# Comparing nanobody variants against a Demequina phosphatase

The target was a protein-tyrosine-phosphatase from Demequina, possibly a single domain of it, and the binder was a nanobody.

Target sequence: MTRLRNAFGWGRVFWKHRIMSRPRHALANVRDLADAAPGLVAGIAYRSDAPVAGDGPPEGLDVWPPATVVDLRAPGEKAAQHPLAVHARVVDVDILAAADLTGEAARSTLGSLDELYRLMIGPDTAPGVVRVVEEVAQDDAPVLFHCSAGKDRTGVSAALILRLLGVTRARVVADYTATAAHMPGVLTRMLSGAPASIGDTPLASVPKEVLDAPAHAIEAVLDAWDEHDGGVEGWYLAHGGDAATLAALRARLLA

Starting design: QVQLVETGGGLVQPGGSLRLSCTASGFTGDVLSLNWVRQAPGKGLEWLSSIIPALLFITYADSVKGRFTISRDNAKNTLYLQMNSLQPDDTAVYFCARLVQYSPGDTELYWGQGTQVTVSS

Computed backbone of the complex, before any changes:
Amino acid sequence: MTRLRNAFGWGRVFWKHRIMSRPRHALANVRDLADAAPGLVAGIAYRSDAPVAGDGPPEGLDVWPPATVVDLRAPGEKAAQHPLAVHARVVDVDILAAADLTGEAARSTLGSLDELYRLMIGPDTAPGVVRVVEEVAQDDAPVLFHCSAGKDRTGVSAALILRLLGVTRARVVADYTATAAHMPGVLTRMLSGAPASIGDTPLASVPKEVLDAPAHAIEAVLDAWDEHDGGVEGWYLAHGGDAATLAALRARLLA
Amino acid sequence: QVQLVETGGGLVQPGGSLRLSCTASGFTGDVLSLNWVRQAPGKGLEWLSSIIPALLFITYADSVKGRFTISRDNAKNTLYLQMNSLQPDDTAVYFCARLVQYSPGDTELYWGQGTQVTVSS
């Protein structure tokens, strides 16, 4: 096994705080979905960045560990054994399964962040996001759904659930953008304790919106749902959702 | 046992194209980046492109932007590099590399064996 450095080095840290708290091995972007709006029942649905081995329990959640984990990552980006599998039923739901990474689709680097977000609710990928609703609607609480950073795939899934519960557009956008404050912690977790690594991807060259949770990204999705015949509920039913699951979701998450 | 295996190298004329593949197996940690790197004769390593799964982002070195395209097929656990408009100074051994995290203090960089690309008349 050979360790190599790129020509530019990964050690350049433009996002690092001048004063850092001692690192803790815990989720950096975790919260109860009920935090998004009044009238939601706590302890039912959680969202987060990816758990890793050795994480302690997160602060501020009523119940931990979850009974069910919905892992939204592709098989090629994650370990075979989920860190919470000892305590939870783990459901793999690869939202972006191969839809955009084959030869012709890959030529454009997926365009803008808005286009990537619209892709997540397109006809080939929508069944994955709909599956998250099904898992949250089940009796086994809490349900944790997550991707790697807890921002993109997790953010779209959270937005769907909140809109189906009748949460206003403004509050859904606020829930999505709240992730921006957690992104430094997420990035620190990804890089913490790592030796110098390869890749000419200094974080300074990554567009700020990619390291952020910009409102326009989730608004592209919300616009698509609002423009759909029957709104988000019409979209849900058109893409494999059913009324019984929606009723169960409301029964579990509305006070 | 982890493996990264590159294929698709060979001899091509200037202006030509090649598609490299890198098939991964045996990995048990979280993948932080999927990378293409090359080493020209007598030179050091040059990073070319990465996919960063956590950010759903793809980035390229300036030297190849617009000519090379990175992609992946998760079902086949395969990383690709489509190389167009090849010139003699693209002649190199091309490696895929994968940065993998097992825990916050346990991150490892894995390399394939490399595949030779030669651009010559």

All structures and outcomes here were computed, and none was checked by experiment. Residues are numbered sequentially along each chain, without an antibody numbering scheme.

The starting design touched the target with all its binding loops. In CDR1, Asp30 formed a salt bridge with target Arg73 and a hydrogen bond to the backbone of target Ala79, while Val31 paired backbones with target Glu77. In CDR2, Ala54 rested on target Met190, and Leu55, Leu56 and Phe57 covered largely hydrophobic surface. In CDR3, Gln101 hydrogen-bonded to the backbone of target Arg189, and Pro104 lay against target His25 and Val52. The framework joined in too, with Trp47 on target Thr201 and Trp111 on target Ile198.

Each trial mutated the best design so far, called the template, and was compared with it.

Trial 1. G29W + L55Y sharply decreased predicted affinity. Binder Gly29 had grazed target Lys78 and Ala79, and binder Leu55 had rested on target Leu211. The variant could not be placed reliably on the target. The larger rings may have lacked room, but neither mutation could be blamed individually.

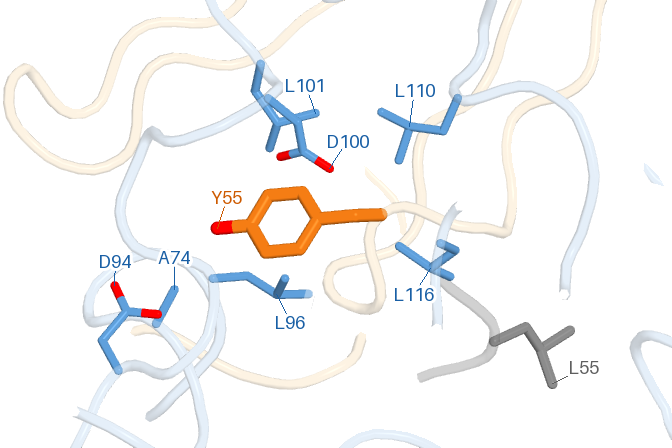
L55Y is laid onto the earlier design's pose near target Leu96, Leu110 and Leu116, with the old side chain gray, the new one orange and target residues blue. Each close-up shows one of several predicted models, with close polar atoms joined by dashes; the text follows the consensus of the predictions, so the two can differ.

Trial 2. D30F + V31K made the design far less likely to bind, by the model. Phenylalanine could not reproduce the aspartate's bonds to target Arg73 and Ala79, and lysine replaced a valine that had leaned on target Glu77. No dependable binding arrangement emerged.

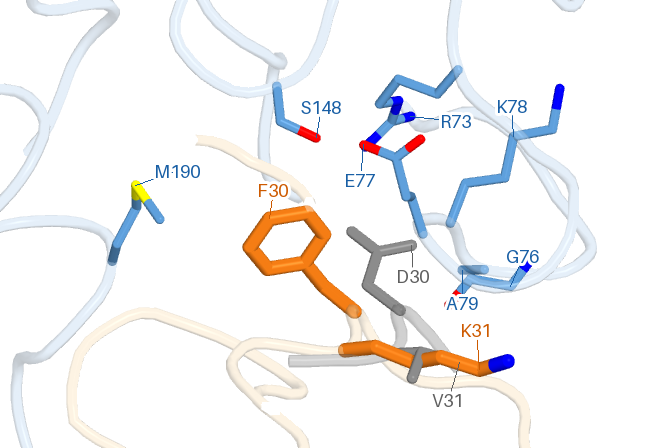
D30F + V31K is shown with target Arg73, Glu77 and Ala79.

Trial 3. D30F alone was far inferior by the score. Even with binder Val31 intact, the pose was uncertain. Replacing the aspartate was therefore damaging enough by itself, probably because its links to target Arg73 and Ala79 helped position CDR1.

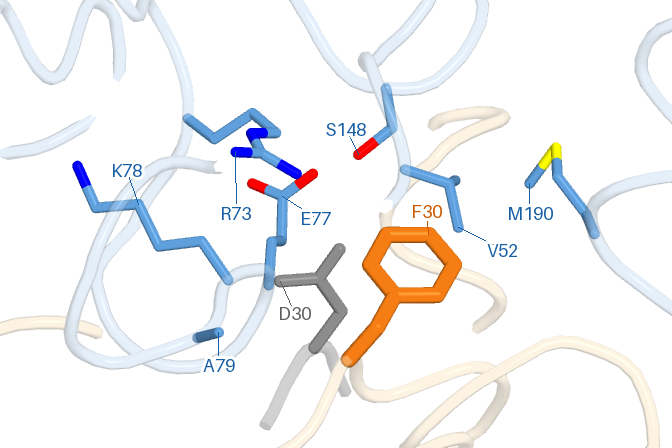
D30F appears beside target Arg73, Lys78 and Ala79.

Trial 4. For D30Y, the predicted effect was strongly negative. Tyrosine offered a hydroxyl for hydrogen bonding, but no negative charge to pair with target Arg73. Again the nanobody found no convincing placement.

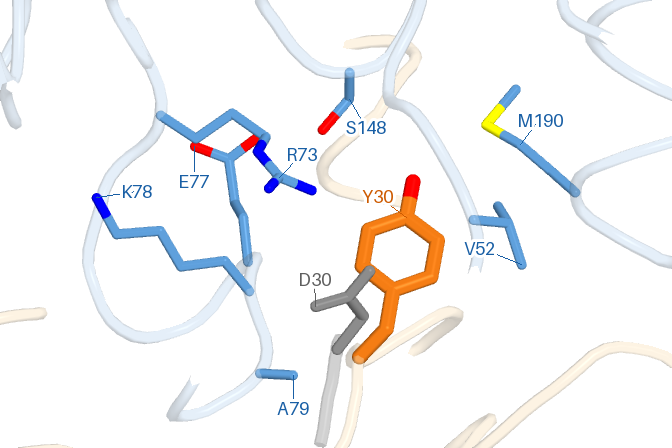
D30Y is drawn with target Arg73, Glu77 and Met190.

Trial 5. D30Q + V31R was predicted to be very harmful. Binder Gln30 lay against target Glu77, without the aspartate's salt bridge or hydrogen bond. The nanobody shifted, its Arg31 bonding to the backbone of target Gly76 and its Thr28 to that of target Ala80. These new bonds apparently could not replace the original arrangement, and the starting design remained the template.

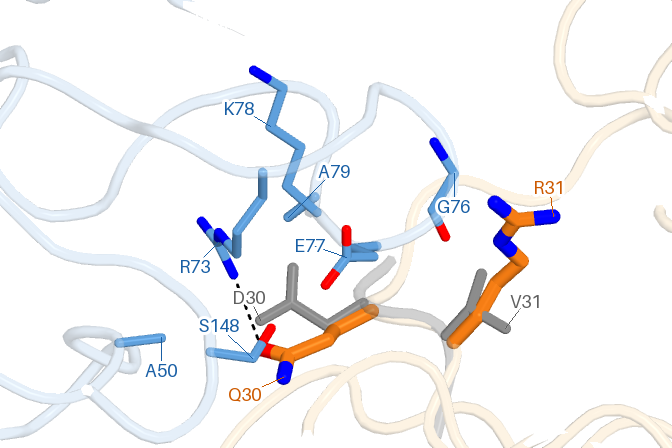
D30Q + V31R is shown near target Arg73, Gly76 and Glu77.

Trial 6. G105D increased predicted affinity. The binder's glycine had only brushed target Ser192 and Gly193, whereas aspartate formed a salt bridge with target Arg24 and a hydrogen bond with target His25. The carboxylate likely helped by supplying a partner for this basic, polar loop. Elsewhere, binder Thr59 met target Pro202, and binder Thr69 bonded to target Arg107. This variant became the template.

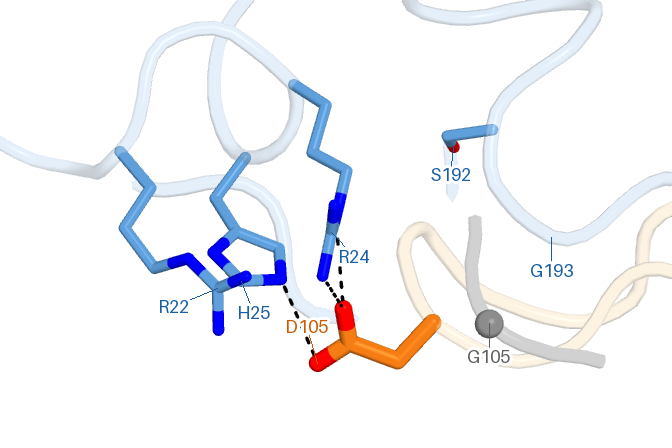
G105D appears with target Arg24, His25, Ser192 and Gly193.

Trial 7. A97I + T107H left predicted affinity about the same. Binder Ile97 made fuller contact with target Ile198 than alanine had. Binder His107 stayed against target Ala194 but bonded to the target backbone at Met190, where threonine had used Ser192. Contacts elsewhere were both gained and lost, perhaps cancelling out. Neither mutation was kept.

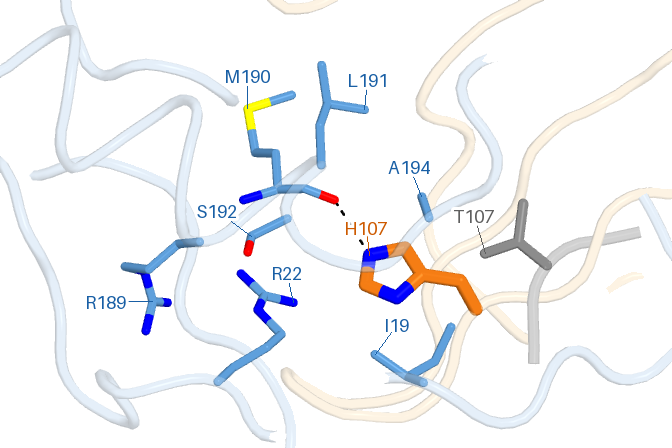
T107H is drawn beside target Met190, Ser192 and Ala194.

Trial 8. With G29Y, predicted affinity decreased steeply. Like glycine, tyrosine only skimmed target Lys78 and Ala79, so the local contacts did not explain the result. Distant losses, including binder Thr59's hydrogen bond to target Ser205, suggested an indirect effect, possibly because the loop needed glycine's flexibility.

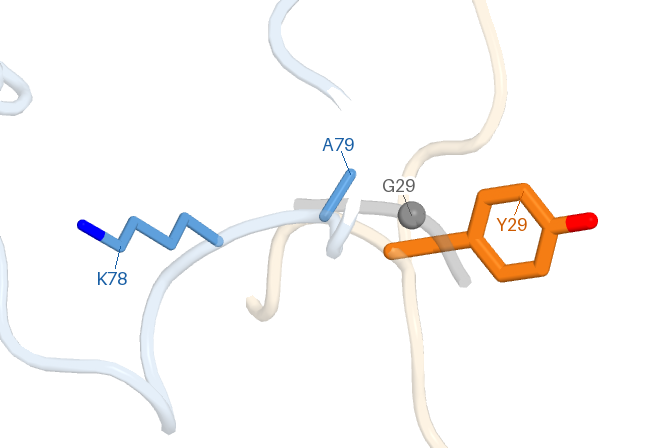
G29Y is shown with target Lys78 and Ala79.

Trial 9. A54T was much inferior to the template by the score. Threonine kept alanine's contact with target Met190 and added target Ser148 and Ala149. However, binder Pro53 lost a backbone hydrogen bond to target Arg153, and binder Leu109 left target Ile198. The branched side chain may have crowded a tight spot.

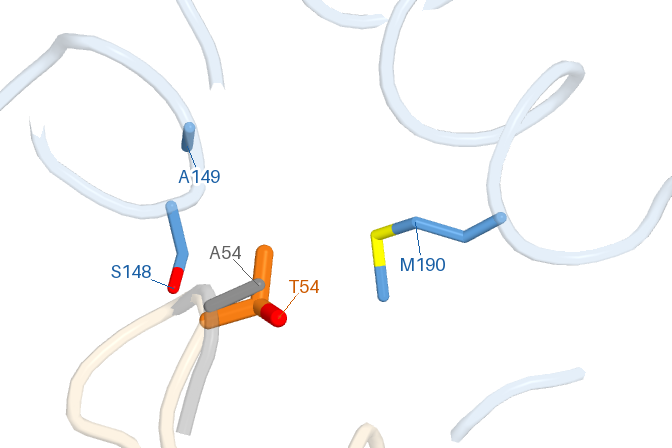
A54T appears among target Ser148, Ala149 and Met190.

Trial 10. D30E had a large negative predicted effect. Glutamate preserved the salt bridge with target Arg73 but lost the hydrogen bond to the backbone of target Ala79, and new contacts elsewhere did not compensate. Charge alone thus seemed insufficient: aspartate, shorter by one methylene, probably had the reach to satisfy both partners.

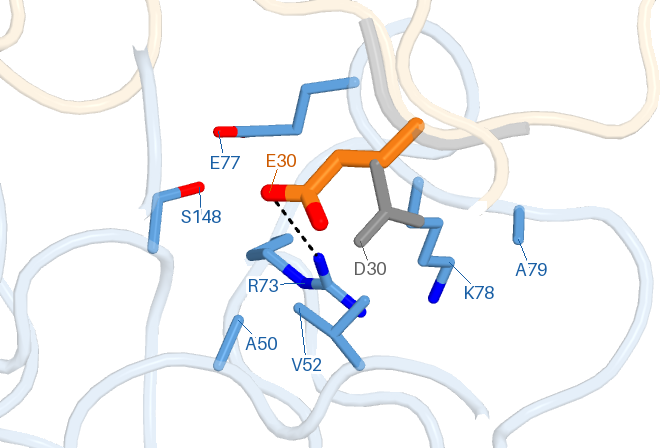
D30E is drawn with target Arg73, Glu77 and Ala79.

Trial 11. D30W left the nanobody much less likely to bind, by the model. In place of the aspartate's bonds, tryptophan bonded to the backbone of target Glu77 and spread over target Glu77, Lys78 and Met190. The pose moved, separating binder Val31 from target Glu77 and binder Leu32 from target Met190. The ring seemed to gain its contacts at its neighbors' expense.

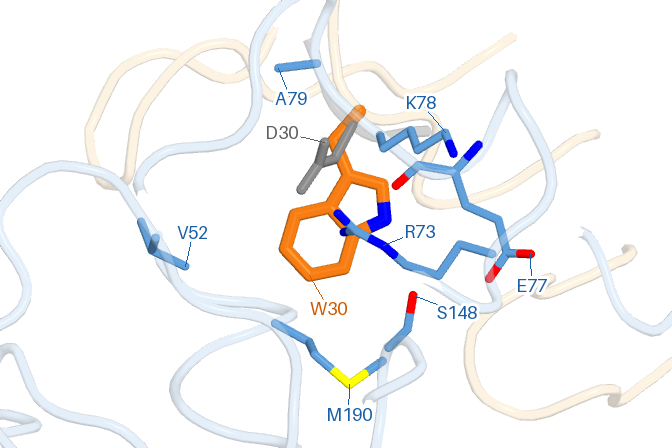
D30W is shown near target Arg73, Glu77, Lys78 and Met190.

Trial 12. P104V was predicted to be helpful. Valine retained proline's contacts with target His25 and Val52, reached target Arg24, and used its backbone to hydrogen-bond with target Ser192. Removing the proline ring frees a backbone amide and relaxes the chain, which may have let CDR3 settle more closely, although contacts also changed elsewhere. P104V joined G105D in the template.

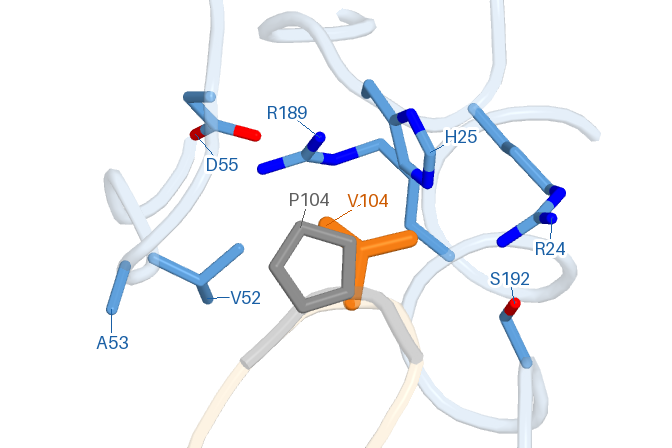
P104V appears with target Arg24, His25, Val52 and Ser192.

Trial 13. D30Y + Q101D greatly decreased predicted affinity. In the template, Asp30 had held target Arg73 and Ala79, and Gln101 the backbone of target Arg189; the variant had no trustworthy pose. D30Y alone had done similar damage to an earlier template, so little could be concluded about Q101D.

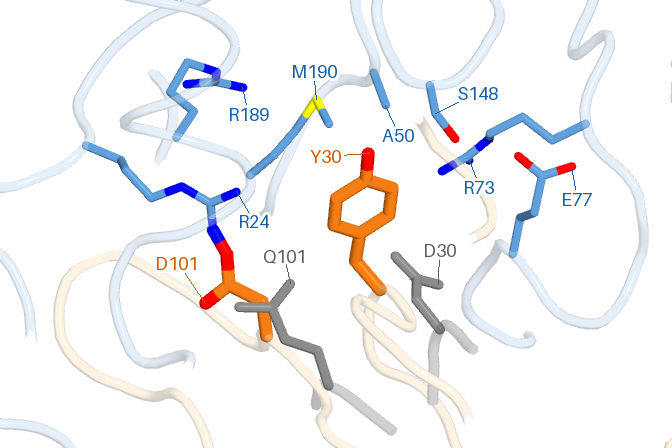
D30Y + Q101D is drawn with target Arg73, Glu77 and Arg189.

Trial 14. S33G + A54G was superior by the score. Binder position 33 had no consistent target contact before or after. Binder Gly54 gave up alanine's contact with target Met190 and lightly touched target Glu77, Ser148, Ala149 and Arg153. Farther off, binder Asn35 and Val37 met target Ile198, while binder Trp47 and Ile52 left target Pro202. Less bulk at position 54 may have eased the fit, consistent with the threonine result, but the mutations were not tested separately. Both entered the template.

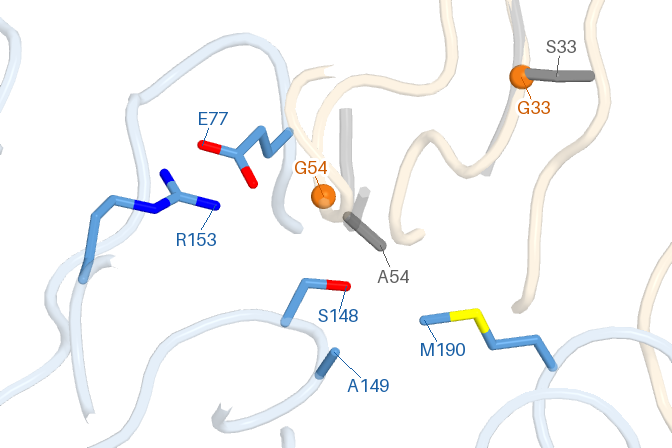
S33G + A54G is shown near target Ser148, Ala149, Arg153 and Met190.

Trial 15. Q101R was predicted to be harmless, with no clear gain. Arginine kept the contact with target Val52 and added target Met190, but lost glutamine's hydrogen bond to the backbone of target Arg189 and brought a like charge near that residue. These effects may have balanced, and the template retained glutamine.

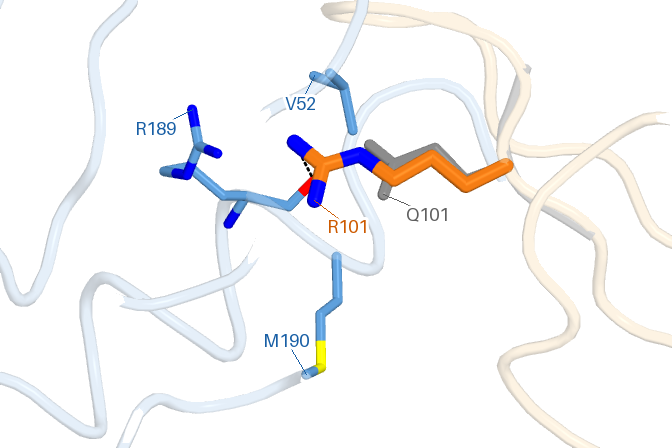
Q101R appears beside target Val52, Arg189 and Met190.

The best design of the series came from trial 14. It carried S33G + A54G + P104V + G105D and was far superior to the start by the score, with a confidently predicted interface.

Final design: QVQLVETGGGLVQPGGSLRLSCTASGFTGDVLGLNWVRQAPGKGLEWLSSIIPGLLFITYADSVKGRFTISRDNAKNTLYLQMNSLQPDDTAVYFCARLVQYSVDDTELYWGQGTQVTVSS

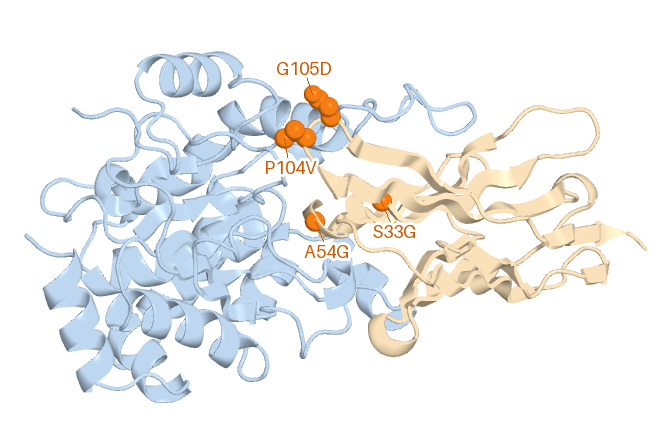
The whole final complex is shown with the target pale blue, the binder pale orange and the side chains that differ from the start as orange spheres.

Against this target, the predictions favored a binder with aspartates at positions 30 and 105, the first engaging target Arg73 and Ala79, the second target Arg24 and His25. They preferred valine to proline at binder position 104, and glycines together at 33 and 54. The favored interface also had broad hydrophobic contact, though these positions were not tested individually: binder Leu32 on target Met190, binder Leu56 on target Leu96 and Leu116, binder Leu55 and Phe57 on target Val210, and binder Val37, Trp47, Leu109 and Trp111 around target Ile198.

The predictions argued against replacing binder Asp30, even with glutamate, and against an aromatic ring at position 29 or threonine at 54. Larger side chains at 97, 101 and 107 brought no clear predicted benefit.